The target is a phasin domain-containing protein from Alphaproteobacteria.

Target sequence: MTTTTKKTTAAQDAAIKQVETMVAAGKQTLESAMKSGNDAATKGYEQALGLTKEHVAKQSDAFFKGYDTLTSYNKQNLDAITASGAIVTKGVEDISKTWFGFTQSSVEQATETMQALMGCKTLRDVVELQNGFAKTSFDQLIAESAKLSEMTIKVTNDAIEPIKARMNSGVELMMKPLAA

Starting minibinder sequence: WLVDFVKKIKEIQKSLVRTLLTSIGFDKAADILEGTLEKGFNIIIEAFEMPDKLASSIVEKLEHNN

Computed backbone of the complex, before any changes:
Amino acid sequence: MTTTTKKTTAAQDAAIKQVETMVAAGKQTLESAMKSGNDAATKGYEQALGLTKEHVAKQSDAFFKGYDTLTSYNKQNLDAITASGAIVTKGVEDISKTWFGFTQSSVEQATETMQALMGCKTLRDVVELQNGFAKTSFDQLIAESAKLSEMTIKVTNDAIEPIKARMNSGVELMMKPLAA
Amino acid sequence: WLVDFVKKIKEIQKSLVRTLLTSIGFDKAADILEGTLEKGFNIIIEAFEMPDKLASSIVEKLEHNN
């Protein structure tokens, strides 16, 4: 039984601590990704876009295995879990498309800057061009990062809504939480 | 410094994606999206390093000639 100790109220204080923990965890994740190298990531990039639909099916299978004793439960609970998975799958696809577009724009911008740098004749020309590139790139990266964060938060909120609606209707589901 | 900033943003965005999706039980989706972000950030980092290197070479050449 998970403690019913007011995780909702403590969640506000824990959220602040969680942000600090997320920064530390992000550093560990970055170190692991650097060790993994590039080759699997390259193939995974194109496969991830194609495998999104298969992951919805696999997530449905994983929920069924976790519910072996609960498979006789209300099919409305299963429908809610399936709907949540579809929302996540669509969200991942949308975020990936947006991110790929930004990546292409960033490469194009860097290429244009390199071409302009080759035409520079003075140190002042180089400094001005570098400062312009840095400012534009910084502003665009901040804006894109905010957009990605907003999209991720929206996907998370949308995905949890079908499940929340079932929990409000089904009190017994709240008494025995799913494997989280 | 721009590359360093991009690396910091990469770390934050990967952590945000993992935490949010994992908190609602979609660990595999978190892995996929985190990997997608990582790949894009690495491409951007590599692309942004080229202007920096070229600018440094030009500056060194101009300062050497004085």

The structures and binding effects described here may be plausible, but all are predictions, not measurements.

The first trial is F26->D, in the binder's loop, where the phenylalanine rests against the target's S84, G85 and V88. If I had to sum up the prediction in a word, it'd be neutral. Aspartate only grazes V88, so the ring's contacts seem dispensable in this setting. The starting design remains the running best.

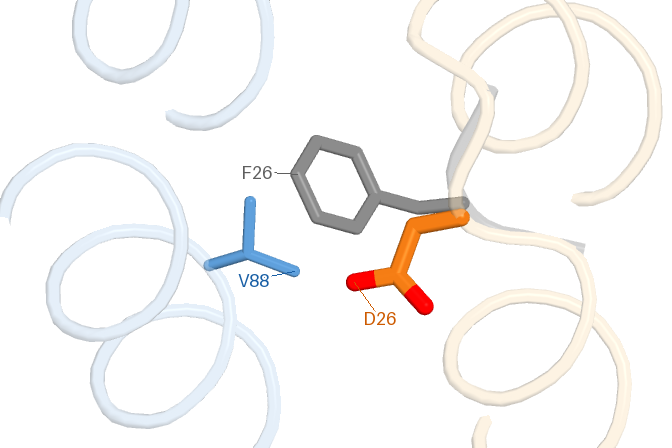
F26->D beside the target's V88, with the old side chain in gray, the new one in orange and target residues in blue. Each close-up shows one of several predicted models, with close polar atoms joined by dashes; a bond that most other predictions lack is treated as absent in the text.

Next comes F41->R/E63->D, both in the binder's second helix. F41 lies against the target's W99, while E63 just brushes its L123. With this pair, the binder is predicted to bind far less avidly. The variant cannot be placed reliably, so its contacts are unknown. Putting a charge where two aromatic rings met is a plausible cause, but the substitutions aren't tested separately. Neither is kept.

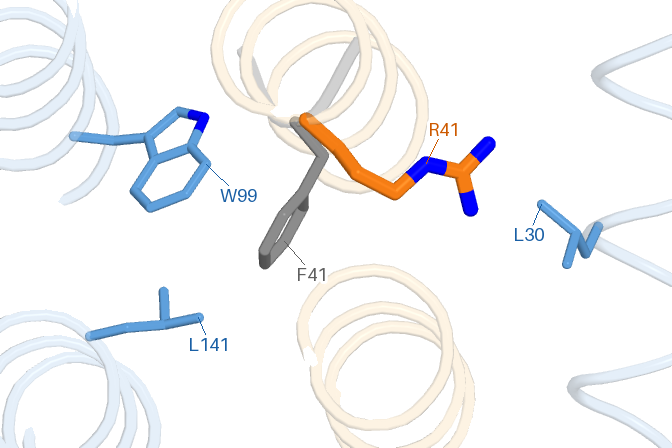
F41->R laid onto the earlier pose, near the target's L30, W99 and L141.

L2->T/P51->Y changes one residue in each helix. L2 touches the target's F133 and S137, and P51 sits among its A110, T113, M114 and F133. The variant's predicted affinity rises above that of the running best, and both substitutions carry forward.

Y51 now spans the target's T113, M114, L117, Q130 and F133, while T2 hardly reaches its A134. The binder shifts, giving up the contacts of A47 and F48 with the target's V107 and S106, and D52's hydrogen bond to its Q130. Tyrosine offers more surface than proline and restores a backbone NH to the helix, which could explain the gain, though T2 may contribute.

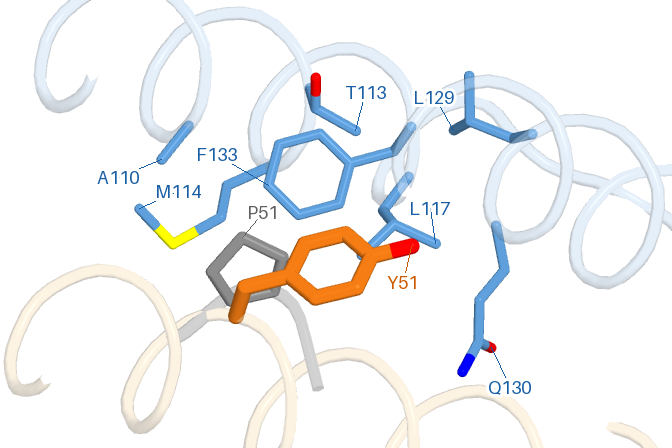
P51->Y among target residues including T113, M114, L117, Q130 and F133.

In L20->A/L62->Y, the first leucine starts out against the target's T152 and I153, and the second against its K121, T122 and L123. Relative to the running best, computed binding deteriorates, and the pair is dropped. A20 only skims the target's T152 and T156. Y62 keeps K121 and hydrogen-bonds to the backbone of the target's C120, but loses T122 and L123. The new bond apparently doesn't repay the packing lost at one or both sites.

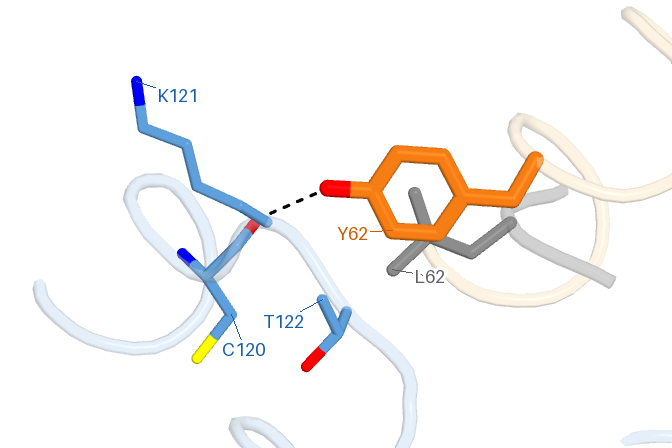
L62->Y beside the target's C120, K121 and T122.

F41->I returns to the binder's ring next to the target's W99, this time as a single substitution. Carrying it, the modelled complex appears far less stable than the running best, so F41 stays. Isoleucine still touches W99, but the binder moves: I9 leaves the target's L141, and L20 picks up its T156. Being hydrophobic seems insufficient here, perhaps because a flat ring fits against tryptophan in a way a short, branched side chain cannot.

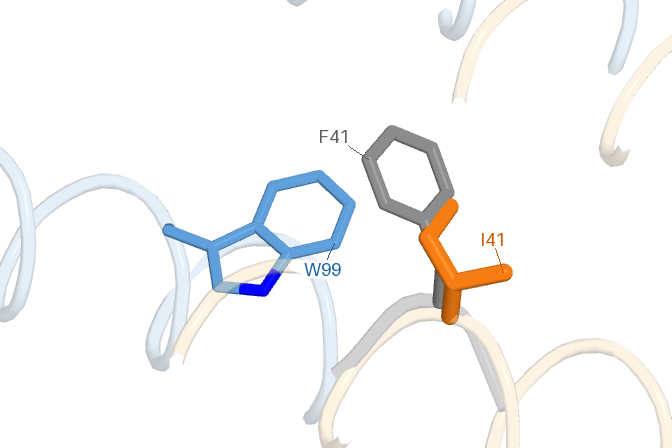
F41->I next to the target's W99.

I9->L/L20->A alters the binder's first helix, where I9 meets the target's L141 and L20 meets its T152 and I153. The pair has a neutral influence on predicted binding and isn't adopted. L9 reaches the target's V19, L141 and S145, while A20 again makes only glancing contact. As the binder shifts, F5 loses the target's I142 and V6 loses its L141. Tolerance of A20 here points toward L62->Y as the earlier problem, although L9 could be compensating.

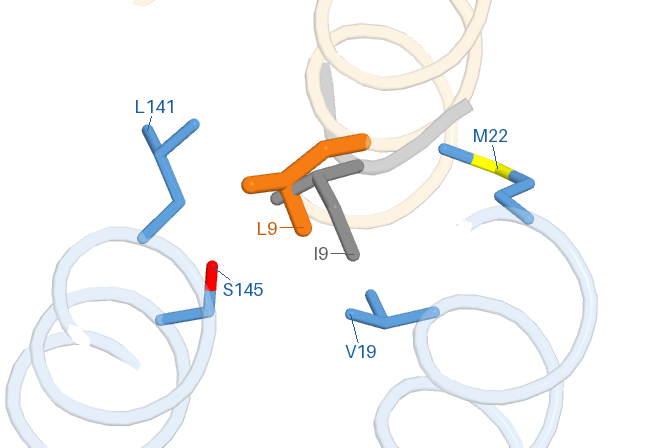
I9->L with the target's V19, M22, L141 and S145.

F26->Y/I58->V changes the loop ring lying on the target's S84, G85 and V88, along with an isoleucine touching its L117. In a word, the computed effect is neutral, and the running best stands. In a shifted pose, Y26 keeps the ring's contacts and adds hydrogen bonds to S84 and the backbone of G85. V58 scarcely reaches the target's L117 and V126. A gain and a loss may cancel, or neither may matter much.

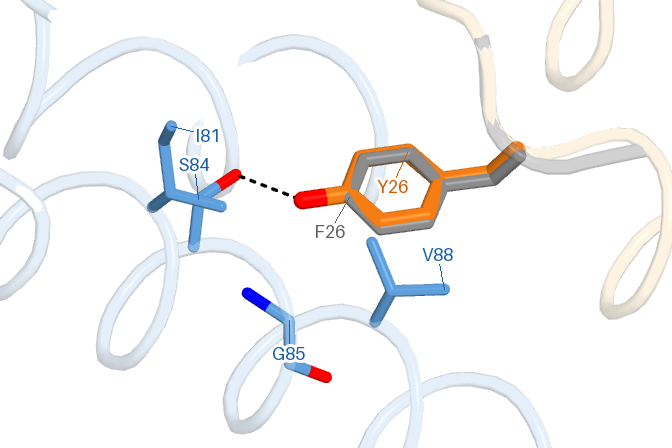
F26->Y alongside the target's I81, S84, G85 and V88.

I9->V trims a carbon from a binder side chain that leans on the target's L141. With it, the binder is expected to bind much as before, so the running best is unchanged. Valine still meets L141, while the binder's W1 slips away from the target's A134 and F138. Those W1 contacts probably contribute little.

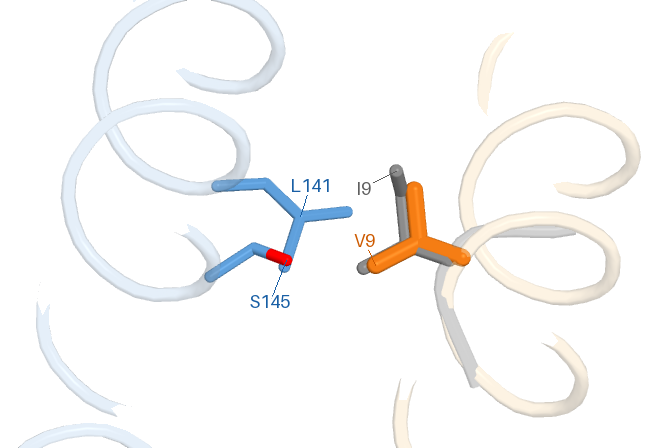
I9->V near the target's L141 and S145.

In F26->L/L33->N, the old ring covers the target's S84, G85 and V88, and L33 touches its V92 and I95. Predicted affinity sinks far below that of the running best, and the pair is discarded. The binder shifts, leaving L26 with only V88 and N33 with only V92. Since position 26 tolerated even aspartate in the starting design, the likelier culprit is a polar asparagine facing a greasy patch, though no trial isolates it.

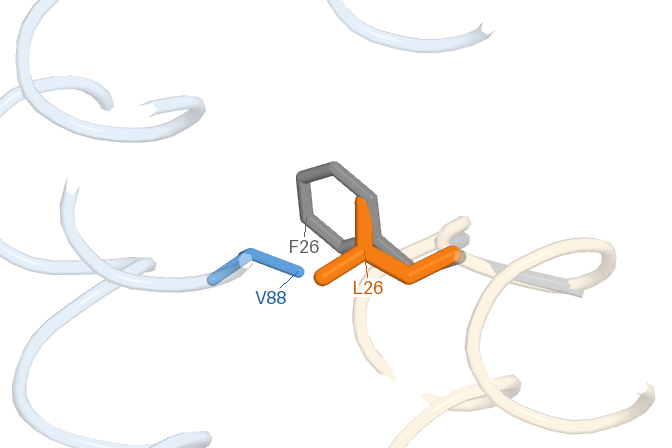
F26->L beside the target's V88.

I9->L now appears alone, replacing the isoleucine that contacts the target's L141. Computed binding stays about level, and the running best keeps I9. Leucine touches the target's L141 and S145, but the pose adjusts and the binder's V6 loses L141. Position 9 seems fairly indifferent to the choice among isoleucine, valine and leucine.

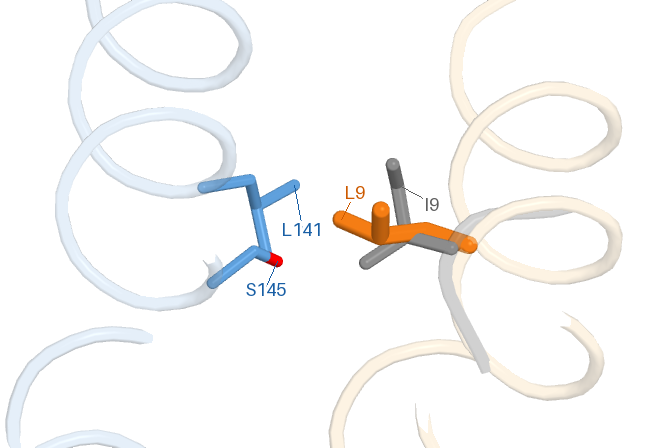
I9->L with the target's L141 and S145.

I9->A/L20->V shrinks two binder side chains, the first facing the target's L141 and the second its T152 and I153. With both, the complex is predicted to be less stable than the running best, and neither is retained. A9 still touches L141, V20 keeps its partners and adds the target's T156, and the shifted binder's W1 loses the target's F138. These contacts don't readily explain the decline. Less buried hydrophobic surface is one possibility.

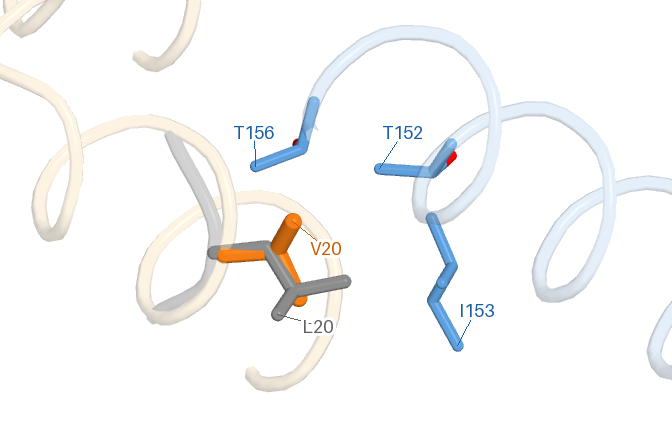
L20->V against the target's T152, I153 and T156.

L21->Y/G40->W puts aromatic rings at two lightly engaged positions: L21 brushes the target's V88 and T156, and G40 its W99 and T103. The pair strongly disfavors predicted binding and is set aside. No dependable pose emerges. Glycine may leave room for the helices to approach closely, room that tryptophan would fill, but Y21 could also be responsible.

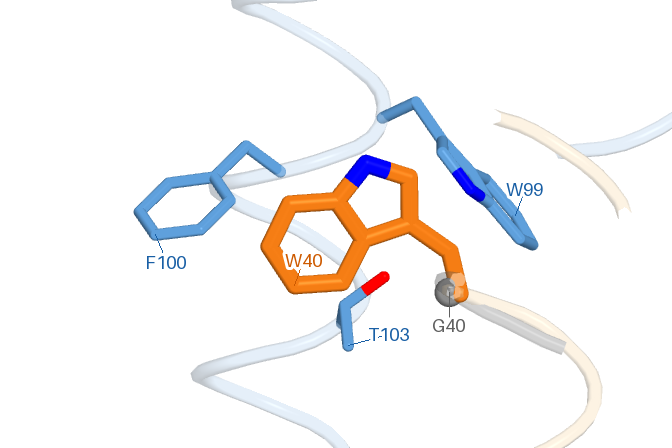
G40->W laid onto the earlier pose, by the target's W99, F100 and T103.

F48->H swaps a binder ring that sits against the target's A110, F133 and S137. My one-word summary of this prediction is neutral, and F48 stays. After a shift in pose, histidine retains only F133. A smaller, more polar ring may suffice as long as that aromatic contact survives.

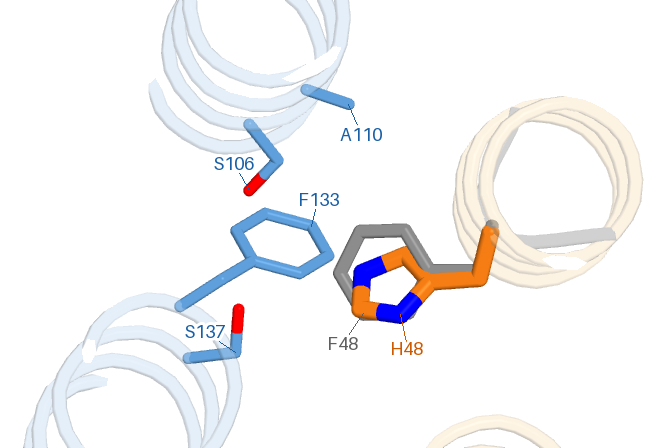
F48->H among the target's S106, A110, F133 and S137.

T36->A/A55->L changes the binder's second helix. T36 touches the target's S96 and makes a backbone hydrogen bond to its W99, while A55 touches its L117. With these substitutions, the binder is predicted to bind more avidly, and this becomes the running best.

In the adjusted pose, A36 keeps the backbone bond and settles against the target's F63 and F100, and L55 reaches both L117 and Q130 of the target. Alanine suits a helix better than threonine, and leucine may fill spare space, so either or both could be helping.

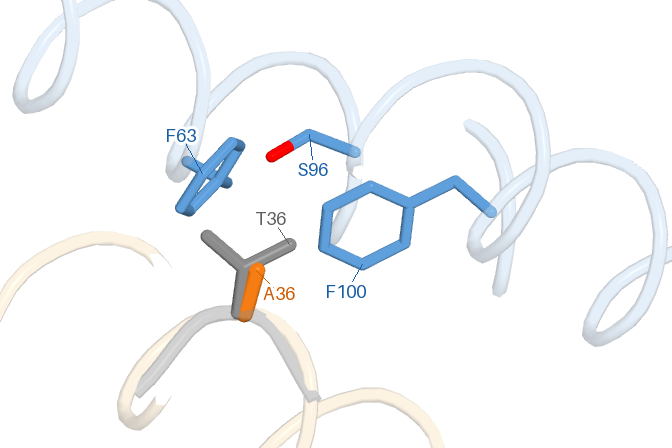
T36->A with the target's F63, S96 and F100.

F5->L replaces a ring in the binder's first helix that contacts the target's F138, L141 and I142. The variant's computed affinity falls below that of the running best, so F5 is kept. The binder shifts, and leucine holds on to F138 alone. It probably lacks the breadth to cover this hydrophobic patch.

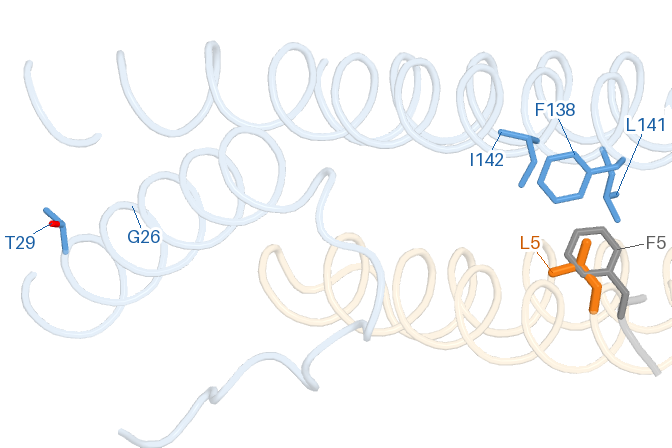
F5->L near target residues including F138, L141 and I142.

K39->I changes a lysine in the binder's second helix that has no consistent contact with the target. Relative to the running best, predicted binding improves, and the substitution is kept. I39 lies against the target's F100. As the pose shifts, the binder's I43 gains the target's V19, and Q13 gains its L148 while losing a hydrogen bond to the backbone of its S145. The likely benefit is a wider hydrophobic interface, built from a previously idle position.

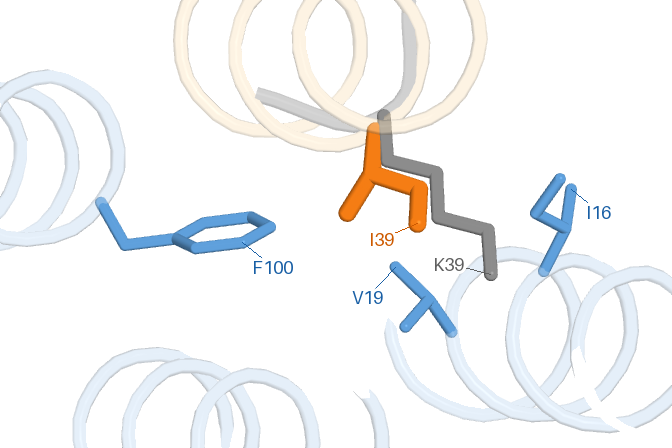
K39->I with the target's I16, V19 and F100.

The best design overall carries L2->T/T36->A/K39->I/P51->Y/A55->L. It is predicted to bind far better than the start, with a confidently modelled interface.

Final sequence: WTVDFVKKIKEIQKSLVRTLLTSIGFDKAADILEGALEIGFNIIIEAFEMYDKLLSSIVEKLEHNN

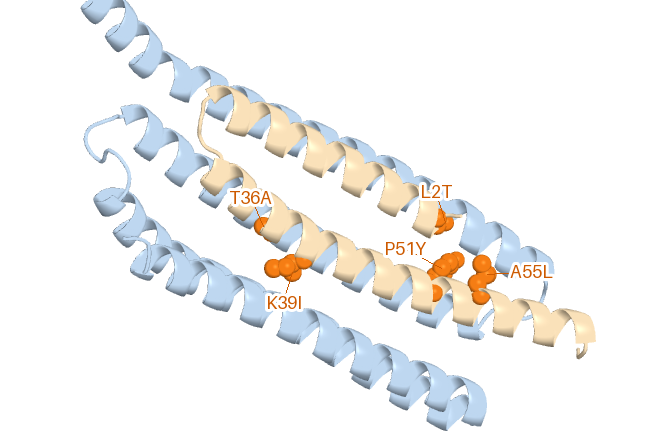
The final complex, with the target in pale blue, the binder in pale orange and side chains that differ from the start as orange spheres.

The predictions favor a long hydrophobic face against this target's helices. The clearest preferences are for phenylalanine at binder position 41, against the target's W99; phenylalanine at 5, across its F138, L141 and I142; and isoleucine over lysine at 39, beside its F100. They also favor a small A36 near the target's F63 and F100, and larger Y51 and L55 around its L117 and Q130, though each arrived as part of a pair. Binder position 9 accepts several medium-sized aliphatic side chains, 48 accepts histidine, and 26 appears permissive.

The predictions argue against replacing the binder's rings at 5 and 41 with aliphatic side chains. Less certainly, because the evidence comes from pairs, they discourage a charge at 41, a polar residue at 33, bulky rings at 21 and 40, tyrosine at 62, and shrinking 9 and 20 together.